The target was a putative two-component sensor kinase from Bifidobacteriaceae.

Target sequence, possibly a single domain: MRQPAVPAEVGIAAQRAGLQSLIDEEESRLEALGFTGDNLLAEPCRPLTPETMRLLAGLLEELYANIANHADPGEWYAICVTFDTDAIHVSASDTIASDDTRLGLGSGLDRYRTIIETCGGTFQTHTEQAHWQLEAVIPINGDR

Starting minibinder: MERPKRSLAPIALMFENSPTPTYNYVLIVLEAVRDFMQENPDPSPENREDAKRILALGLEEKEQLPEEPDDETRRLIRDARRVLRALEAA

The predicted pose of the binder on its target:
Amino acid sequence: MRQPAVPAEVGIAAQRAGLQSLIDEEESRLEALGFTGDNLLAEPCRPLTPETMRLLAGLLEELYANIANHADPGEWYAICVTFDTDAIHVSASDTIASDDTRLGLGSGLDRYRTIIETCGGTFQTHTEQAHWQLEAVIPINGDR
Amino acid sequence: MERPKRSLAPIALMFENSPTPTYNYVLIVLEAVRDFMQENPDPSPENREDAKRILALGLEEKEQLPEEPDDETRRLIRDARRVLRALEAA
């Protein structure tokens, strides 16, 4: 149920604040483990559905867990969440820890790849030497 | 545990490898680099090169985007251009 008495701008601000709070909590956890990085969050272009918000929040939680488990805390990481009218864009980059030789994404991120691709989005990862990158696009216009 | 040195490399890698950055992505990256340079006027050679690449790419991408900027965005673009010119002159 949307908030029918509340303007769209207020809804967008609340959603951004919720996402910022999640990111702040995750950044704090990473800092306690010795990580430092850049966490960039834009404002949504329009209110997101609760389903889309849950997907984005879940993806972010798994992404931060992935950094904690696999990245080199001696190198900076970056995460950027941005929006256009049609999609959410999530970008990430980190340096893989020297003692980490695990293949693939791990089960948490693999689950989100499947969900995102099933709803028509894209989920791409790339590793070059020790540098890991992710680009995910979550469609906003699921059911019109 | 020793704190890692500030590095623009992750942002540079993400941004350079993004095939079609959105308007907001370009702006938030330009803002991050502008703010970094304002806080760090004499960056490491690596950060200097990364900042130059990011700003040049982002300013070129911004010219391709059709949206009308508000006053805050116009200020950001002006600041980013000023920073890039200073980096190129040094």
């Amino acid at each position: 149920m949307r908030q029918p008495a509340v303007p769209a701008e207020v809804g967008i601000a609340a959603q951004r604040a919720g996402l910022q709070s999640l990111i702040d909590e995750e950044e704090s956890r990473l800092e306690a483990l010795g990580f430092t990085g850049d966490n960039l969050l834009a404002e949504p272009c329009r209110p997101l559905t609760p389903e889309t918000m849950r997907l984005l929040a879940g993806l972010l939680e798994e992404l931060y867990a992935n950094i904690a488990n696999h990245a080199d805390p001696g190198e900076w990481y970056a995460i950027c969440v941005t929006f256009d009218t049609d999609a959410i864009h999530v970008s990430a980059s980190d340096t893989i820890a020297s003692d980490d030789t695990r293949l693939g994404l791990g089960s948490g991120l693999d689950r989100y790849r499947t969900i995102i691709e099933t709803c028509g989005g894209t989920f791409q990862t790339h590793t070059e030497q020790a540098h890991w990158q992710l680009e995910a696009v979550i469609p906003i216009n699921g059911d019109r | 545990m020793e704190r890692p040195k500030r590095s623009l490399a992750p942002i540079a890698l993400m941004f350079e490898n993004s095939p079609t950055p959105t308007y907001n992505y370009v702006l938030i990256v330009l803002e991050a680099v502008r703010d970094f340079m304002q806080e760090n006027p004499d960056p490491s050679p690596e950060n200097r090169e990364d900042a130059k690449r990011i700003l040049a790419l982002g300013l070129e991408e911004k010219e391709q985007l059709p949206e009308e900027p508000d006053d805050e965005t116009r200020r950001l673009i002006r600041d980013a251009r000023r920073v890039l010119r200073a980096l190129e002159a040094a």

Every structure and every effect on binding described here was a computer prediction, not a measurement.

The first candidate put tyrosine in place of Arg6, a residue in the binder's opening loop that formed a salt bridge with the target's Asp38 and rested against its Trp76. The predicted verdict was strongly destabilizing for binding, so the starting sequence remained the working design. The altered binder could not be placed reliably on the target. Tyrosine has no positive charge to pair with an aspartate, which may have been part of the problem.

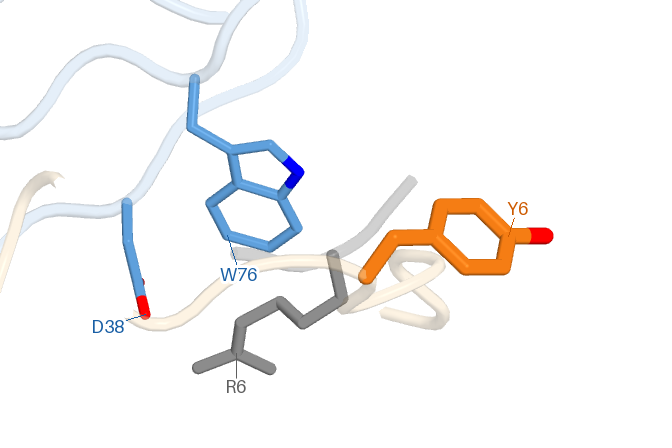
Tyrosine in place of Arg6, with the old side chain in gray, the new one in orange and the target's Asp38 and Trp76 in blue. These views use one predicted model apiece and draw its polar contacts as dashes; some don't hold up in repeat predictions, and the text doesn't count them.

Next came leucine in place of Ile28, which lay in the binder's second helix against the target's Leu40, Leu41 and Ala42. Predicted binding stayed about where it was, and isoleucine was retained. Leucine touched the same residues, suggesting that this hydrophobic patch could accommodate either branching pattern.

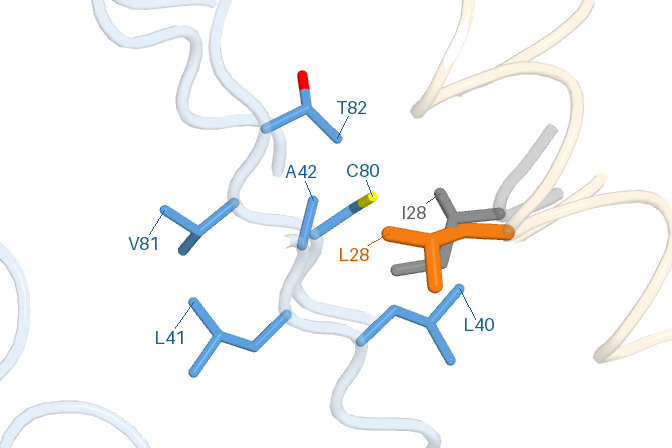
Leucine in place of Ile28, near the target's Leu40, Leu41, Ala42 and Cys80.

Back in the binder's opening loop, isoleucine was tried in place of Ser7, another neighbor of the target's Trp76. With this replacement, the modelled complex appeared far less stable than with the working design. No dependable binding arrangement emerged. A bulky, branched side chain may have been hard to fit where the loop met the target.

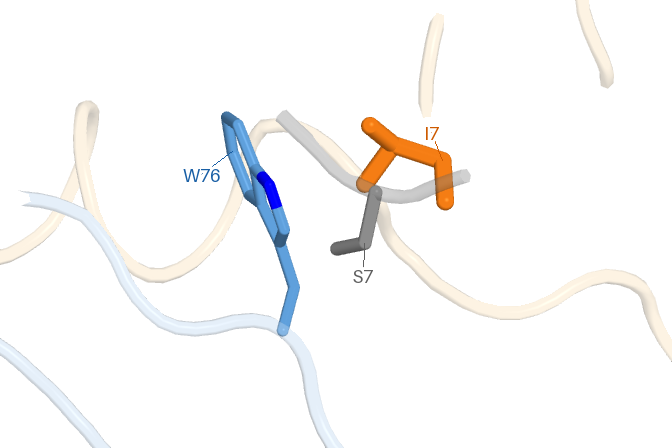
Isoleucine in place of Ser7, beside the target's Trp76.

In the binder's first helix, histidine went in place of Asn17, which touched and hydrogen-bonded to the target's Gln133. This binder was predicted to outbind the working design, and the replacement was kept. Histidine lay against the target's His131 and made a backbone hydrogen bond with Gln133, so its ring probably added useful packing. Contacts also changed farther away, where the binder's Lys5 took over from Arg6 in pairing with the target's Asp38.

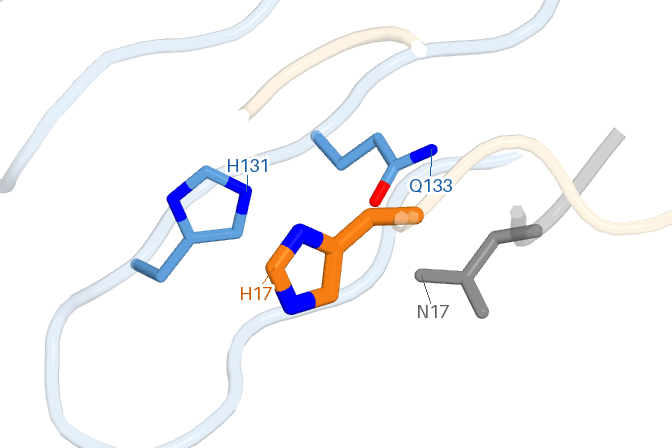
Histidine in place of Asn17, with the target's His131 and Gln133.

Threonine was then tried in place of the new His17, removing the ring that met the target's His131. For predicted binding this was harmful, and histidine stayed. Threonine hydrogen-bonded to the target's Gln133 but did not reach His131. Since asparagine had behaved similarly, a hydrogen bond alone seemed to be worth less here than one accompanied by ring packing.

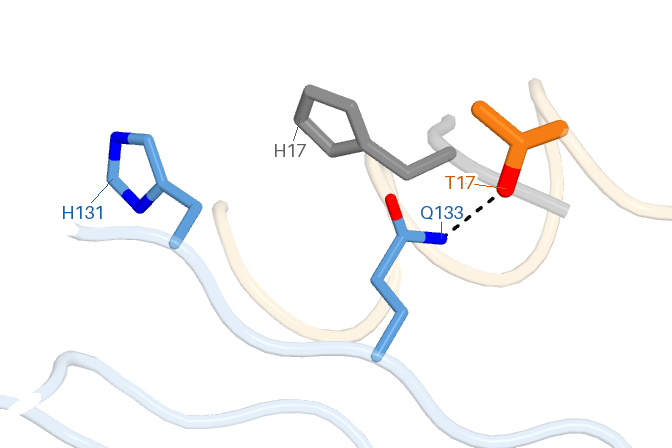
Threonine in place of His17, with the target's His131 and Gln133.

One helical turn away, phenylalanine went in place of Leu13, which at this stage touched only the target's His131. When this replacement was made, computed binding went up, and the candidate became the working design. Phenylalanine reached across the target's His126, Glu128, His131, Trp132 and Gln133. Its broad, flat ring likely covered these strands more fully than leucine could. The binder's opening loop also regained backbone hydrogen bonds with the target's Trp76, while its Lys5 let go of the target's Asp38.

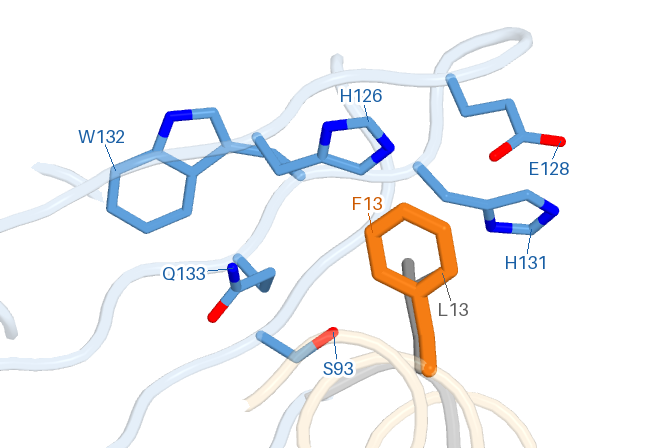
Phenylalanine in place of Leu13, with the old binder laid onto the new pose near the target's His126, Glu128, His131, Trp132 and Gln133.

The following candidate had alanine in place of Phe13, trading the ring that spanned those target strands for a methyl group. The computed verdict was a large loss of binding, so phenylalanine remained. Alanine only grazed the target's Ser93 and Gln133, and the binder's Pro10 lost its hold on the target's Ser93. The progression from alanine through leucine to phenylalanine suggested that this position rewarded surface coverage.

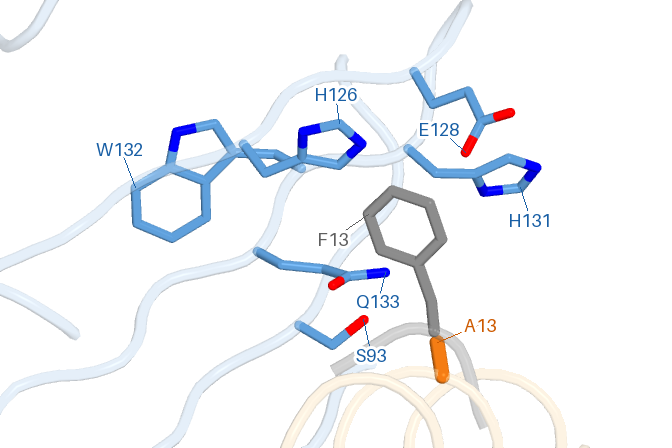
Alanine in place of Phe13, near the target's Ser93, His126, His131 and Gln133.

Asparagine was tried in place of Arg6, which was once more paired with the target's Asp38 and lying against its Trp76. Predicted binding dropped sharply, and arginine was retained. As with tyrosine, no trustworthy arrangement of the complex was found. With both an aromatic and a short polar residue faring poorly, arginine's combination of reach and charge seemed to matter.

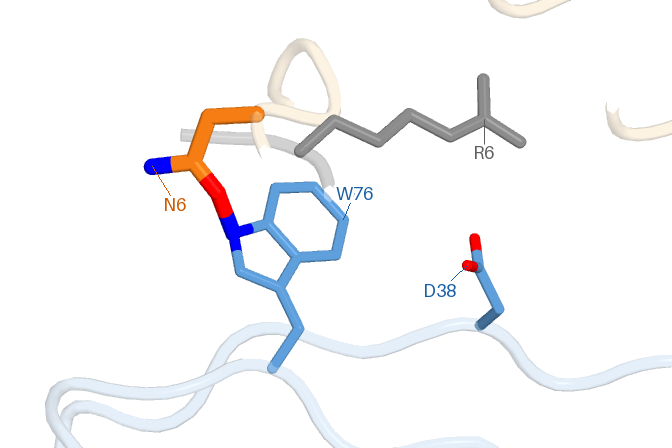
Asparagine in place of Arg6, beside the target's Asp38 and Trp76.

Nearer the start of the same binder loop, proline went in place of Arg3, which touched the target's Glu31 and formed a salt bridge with it. Carrying proline, the modelled complex looked less stable, and the working design was unchanged. Proline made no consistent contact with the target. Losing the charge pair or stiffening the loop could have been responsible, although that salt bridge came and went among other candidates.

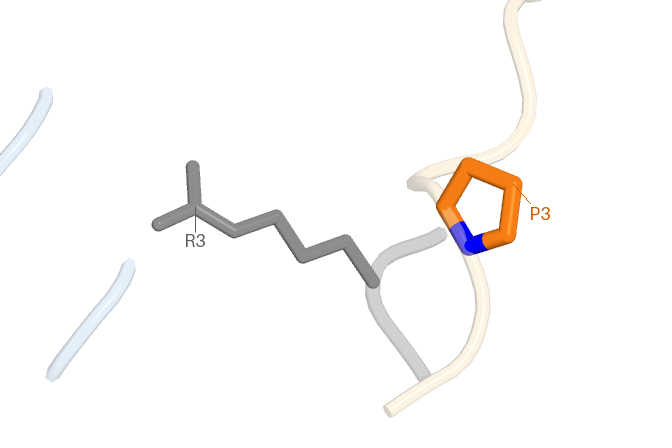
Proline in place of Arg3, with the old binder laid onto the new pose and no target residue near enough to draw.

In the loop connecting the binder's first and second helices, valine went in place of Thr20, which touched the target's Val137 and made a backbone hydrogen bond with its Glu135. This binder was predicted to fall far short of the working design. Valine kept no lasting contact, and the binder's nearby Ser18 lost its hydrogen bond to the target's Glu135. Valine is nearly threonine's shape, with a methyl where the hydroxyl was, so the hydroxyl may have helped hold this loop in position.

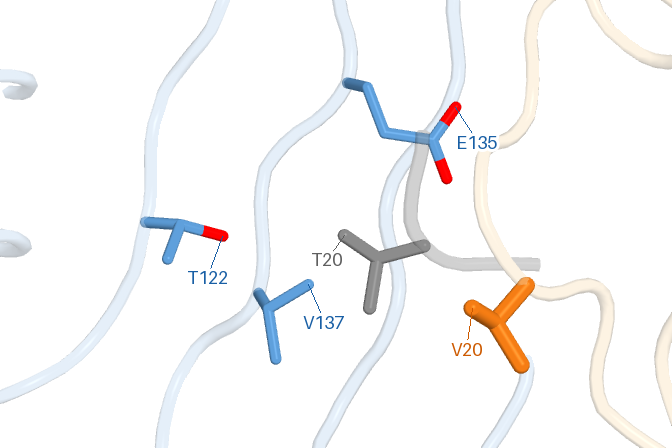
Valine in place of Thr20, near the target's Thr122, Glu135 and Val137.

Next door, lysine was tried in place of Pro19, which rested against the target's Gln124 and Glu135. For binding, the replacement was computed to be beneficial, and it joined His17 and Phe13 in the working design. Lysine kept the Gln124 contact and made a backbone hydrogen bond with Glu135, though the binder's Thr22 lost a hydrogen bond to the target's Asp84. Unlike proline, lysine has a backbone NH to donate and leaves a loop freer to adjust, either of which could explain the gain. A positive charge near the glutamate may also have helped.

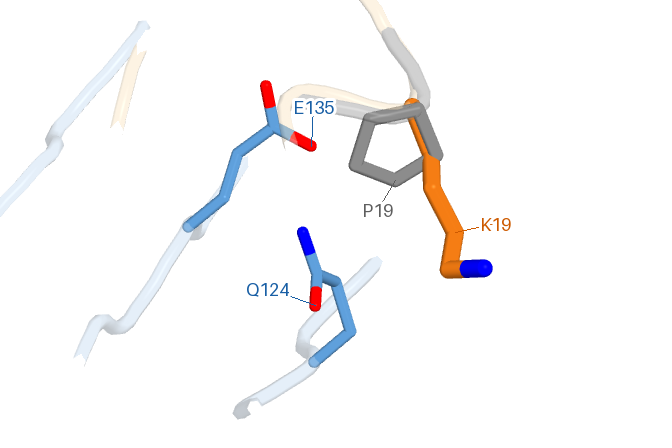
Lysine in place of Pro19, with the target's Gln124 and Glu135.

On the binder's second helix, alanine went in place of Tyr25, which lay across the target's Cys80, His89 and Ser91. Making this replacement sent predicted binding steeply down, and it was discarded. Alanine just brushed the target's Thr82, while the binder's His17 and Thr20 lost backbone hydrogen bonds with the target's Gln124 and His89, respectively. The tyrosine ring apparently both filled space and steadied neighboring contacts.

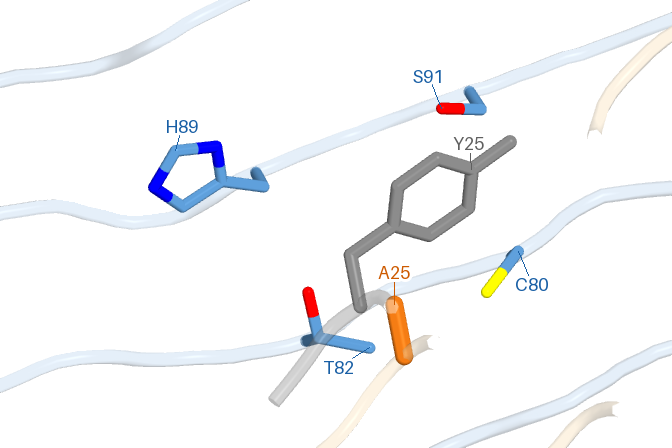
Alanine in place of Tyr25, near the target's Cys80, Thr82, His89 and Ser91.

Another candidate put lysine in place of Tyr25, offering a long, charged side chain to the same target patch around Cys80, His89 and Ser91. The prediction judged it destabilizing for binding, and tyrosine stayed. Lysine formed a hydrogen bond with the target's Ser91 and a salt bridge with its Glu135, but the binder shifted, and its Pro4 came away from the target's Gly74 and Trp76. The new polar contacts seemed to make up for only part of what the ring had provided.

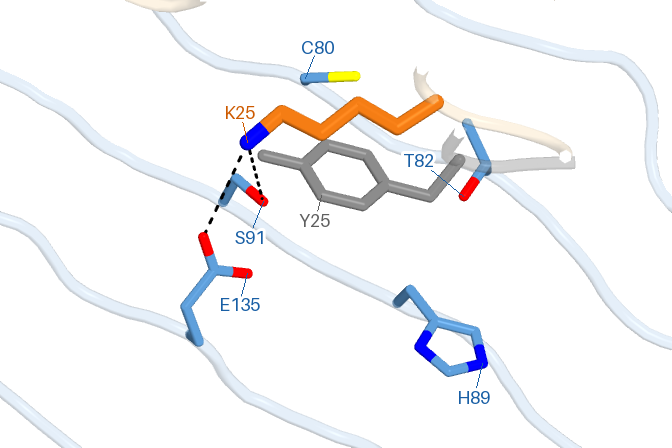
Lysine in place of Tyr25, near the target's Cys80, His89, Ser91 and Glu135.

Tryptophan was then tried in place of Pro10, a residue in the binder's first helix that nestled against the target's Trp76, Tyr77, Ala78 and Ser93 and made a backbone hydrogen bond with that serine. Expected binding fell a long way, so proline was retained. The candidate had no convincing placement on the target. Most likely, a space that suited compact proline could not hold the largest side chain.

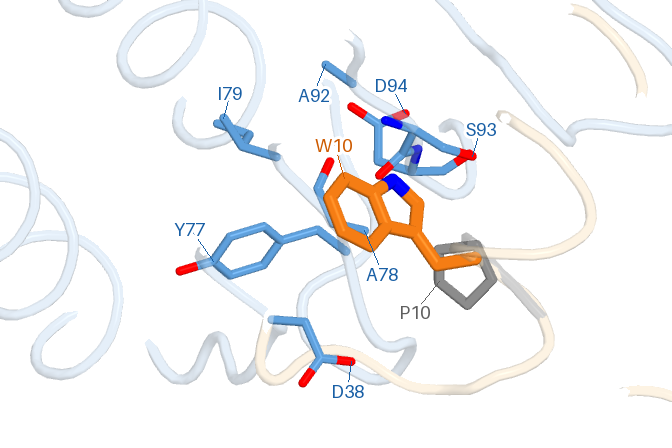
Tryptophan in place of Pro10, laid onto the earlier design's pose near the target's Asp38, Tyr77, Ala78 and Ser93.

A turn along that helix, histidine went in place of Met14, which contacted the target's Ala78, Ser91, Ala92 and Ser93. With histidine there, the computed complex appeared much less stable than with the working design. Its geometry was too uncertain to read contacts from. Flexible, nonpolar methionine may have molded to these small residues in a way that a rigid, polar ring could not.

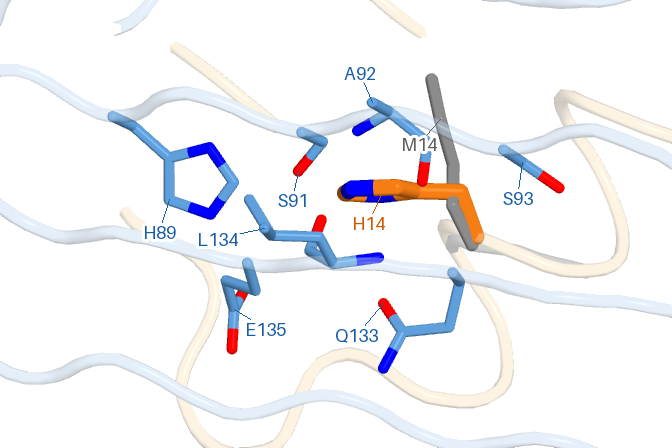
Histidine in place of Met14, laid onto the earlier design's pose near the target's Ser91, Ala92, Ser93 and Gln133.

Serine in place of Tyr25 kept a hydroxyl on the binder but removed the ring that met the target's Cys80, His89 and Ser91. This candidate was predicted to underperform the working design by a wide margin. Serine touched only the target's Thr82, and the same backbone hydrogen bonds were lost as with alanine. Both small residues had fared very poorly and the longer lysine less so, pointing to a need for reach and bulk.

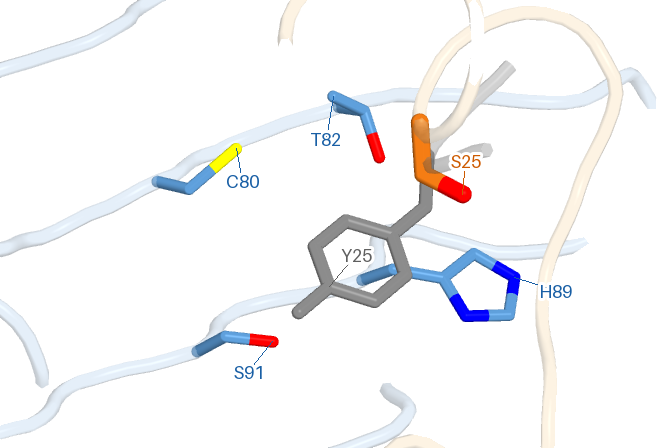
Serine in place of Tyr25, near the target's Cys80, Thr82, His89 and Ser91.

Also in the binder's second helix, tryptophan went in place of Asn24. The asparagine hydrogen-bonded to the backbone of the target's Phe83 and sat against its Asp84, with a backbone hydrogen bond there too. For predicted binding, the replacement was very harmful, and it was dropped. Tryptophan merely skimmed the target's Cys45, Thr82, Phe83 and Asp84, and the binder's His17 and Thr20 lost contacts as well. Size was apparently no substitute for a well-placed amide.

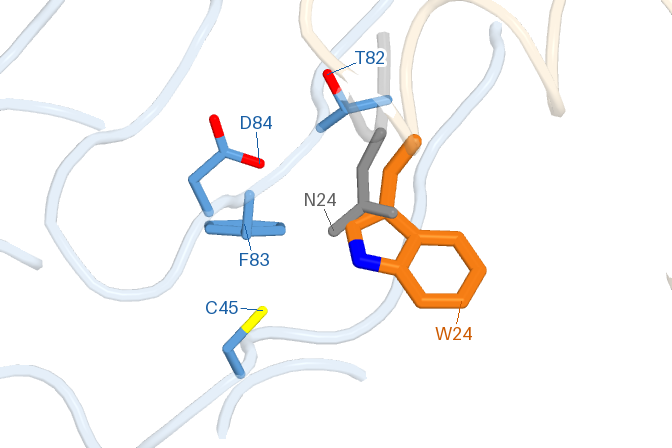
Tryptophan in place of Asn24, near the target's Cys45, Thr82, Phe83 and Asp84.

In the binder's connecting loop, arginine was tried in place of Lys19, which touched the target's Gln124 and made a backbone hydrogen bond with its Glu135. When this replacement was made, computed binding held roughly steady, and lysine was kept. Arginine reproduced the same contacts. Both residues offer a backbone NH and a positive charge, so the comparison could not show which feature gave the advantage over proline.

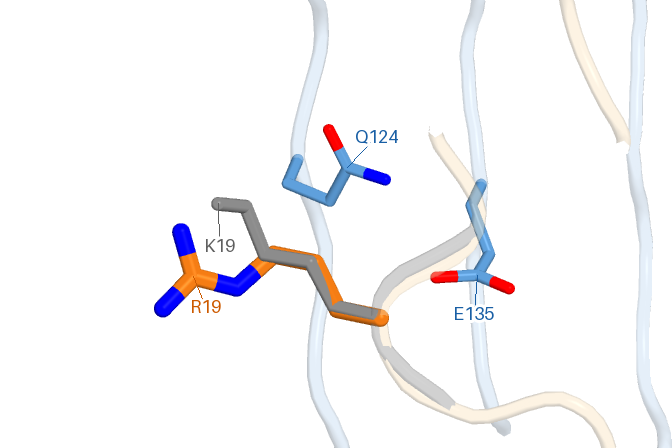
Arginine in place of Lys19, with the target's Gln124 and Glu135.

The best design overall carried phenylalanine in place of Leu13, histidine in place of Asn17 and lysine in place of Pro19. It was predicted to bind far better than the starting minibinder, and its interface was modelled with confidence.

Final sequence: MERPKRSLAPIAFMFEHSKTPTYNYVLIVLEAVRDFMQENPDPSPENREDAKRILALGLEEKEQLPEEPDDETRRLIRDARRVLRALEAA

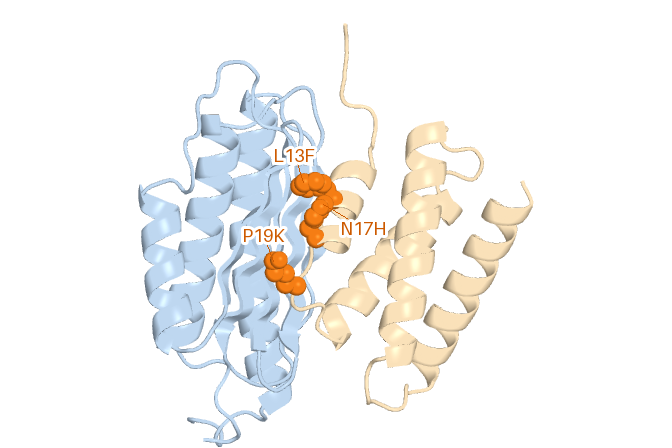
The whole final complex, with the target in pale blue, the binder in pale orange and the binder's Phe13, His17 and Lys19 side chains as orange spheres.

Against this target, the predictions favored a binder that covered the exposed strands with side chains sized to each patch. In the binder's first helix, that meant compact proline at 10 and flexible methionine at 14 near the target's Ala78 and Ser93, plus phenylalanine at 13 and histidine at 17, whose rings ended up by the target's His126 and Gln133. In the second helix, it meant a hydrogen-bonding asparagine at 24, a large aromatic tyrosine at 25, and either isoleucine or leucine at 28.

In the binder's loops, the predictions favored arginine at 6 and small serine at 7 in the region of the target's Asp38 and Trp76, with a smaller preference for arginine at 3. Near the target's Glu135, they favored lysine or arginine at binder position 19 and threonine at 20. They argued against shrinking the aromatic residues at 13 and 25, adding bulk at 7, 10 or 24, putting a polar ring at 14 or proline at 3 or 19, and giving up the charge at 6 or the hydroxyl at 20.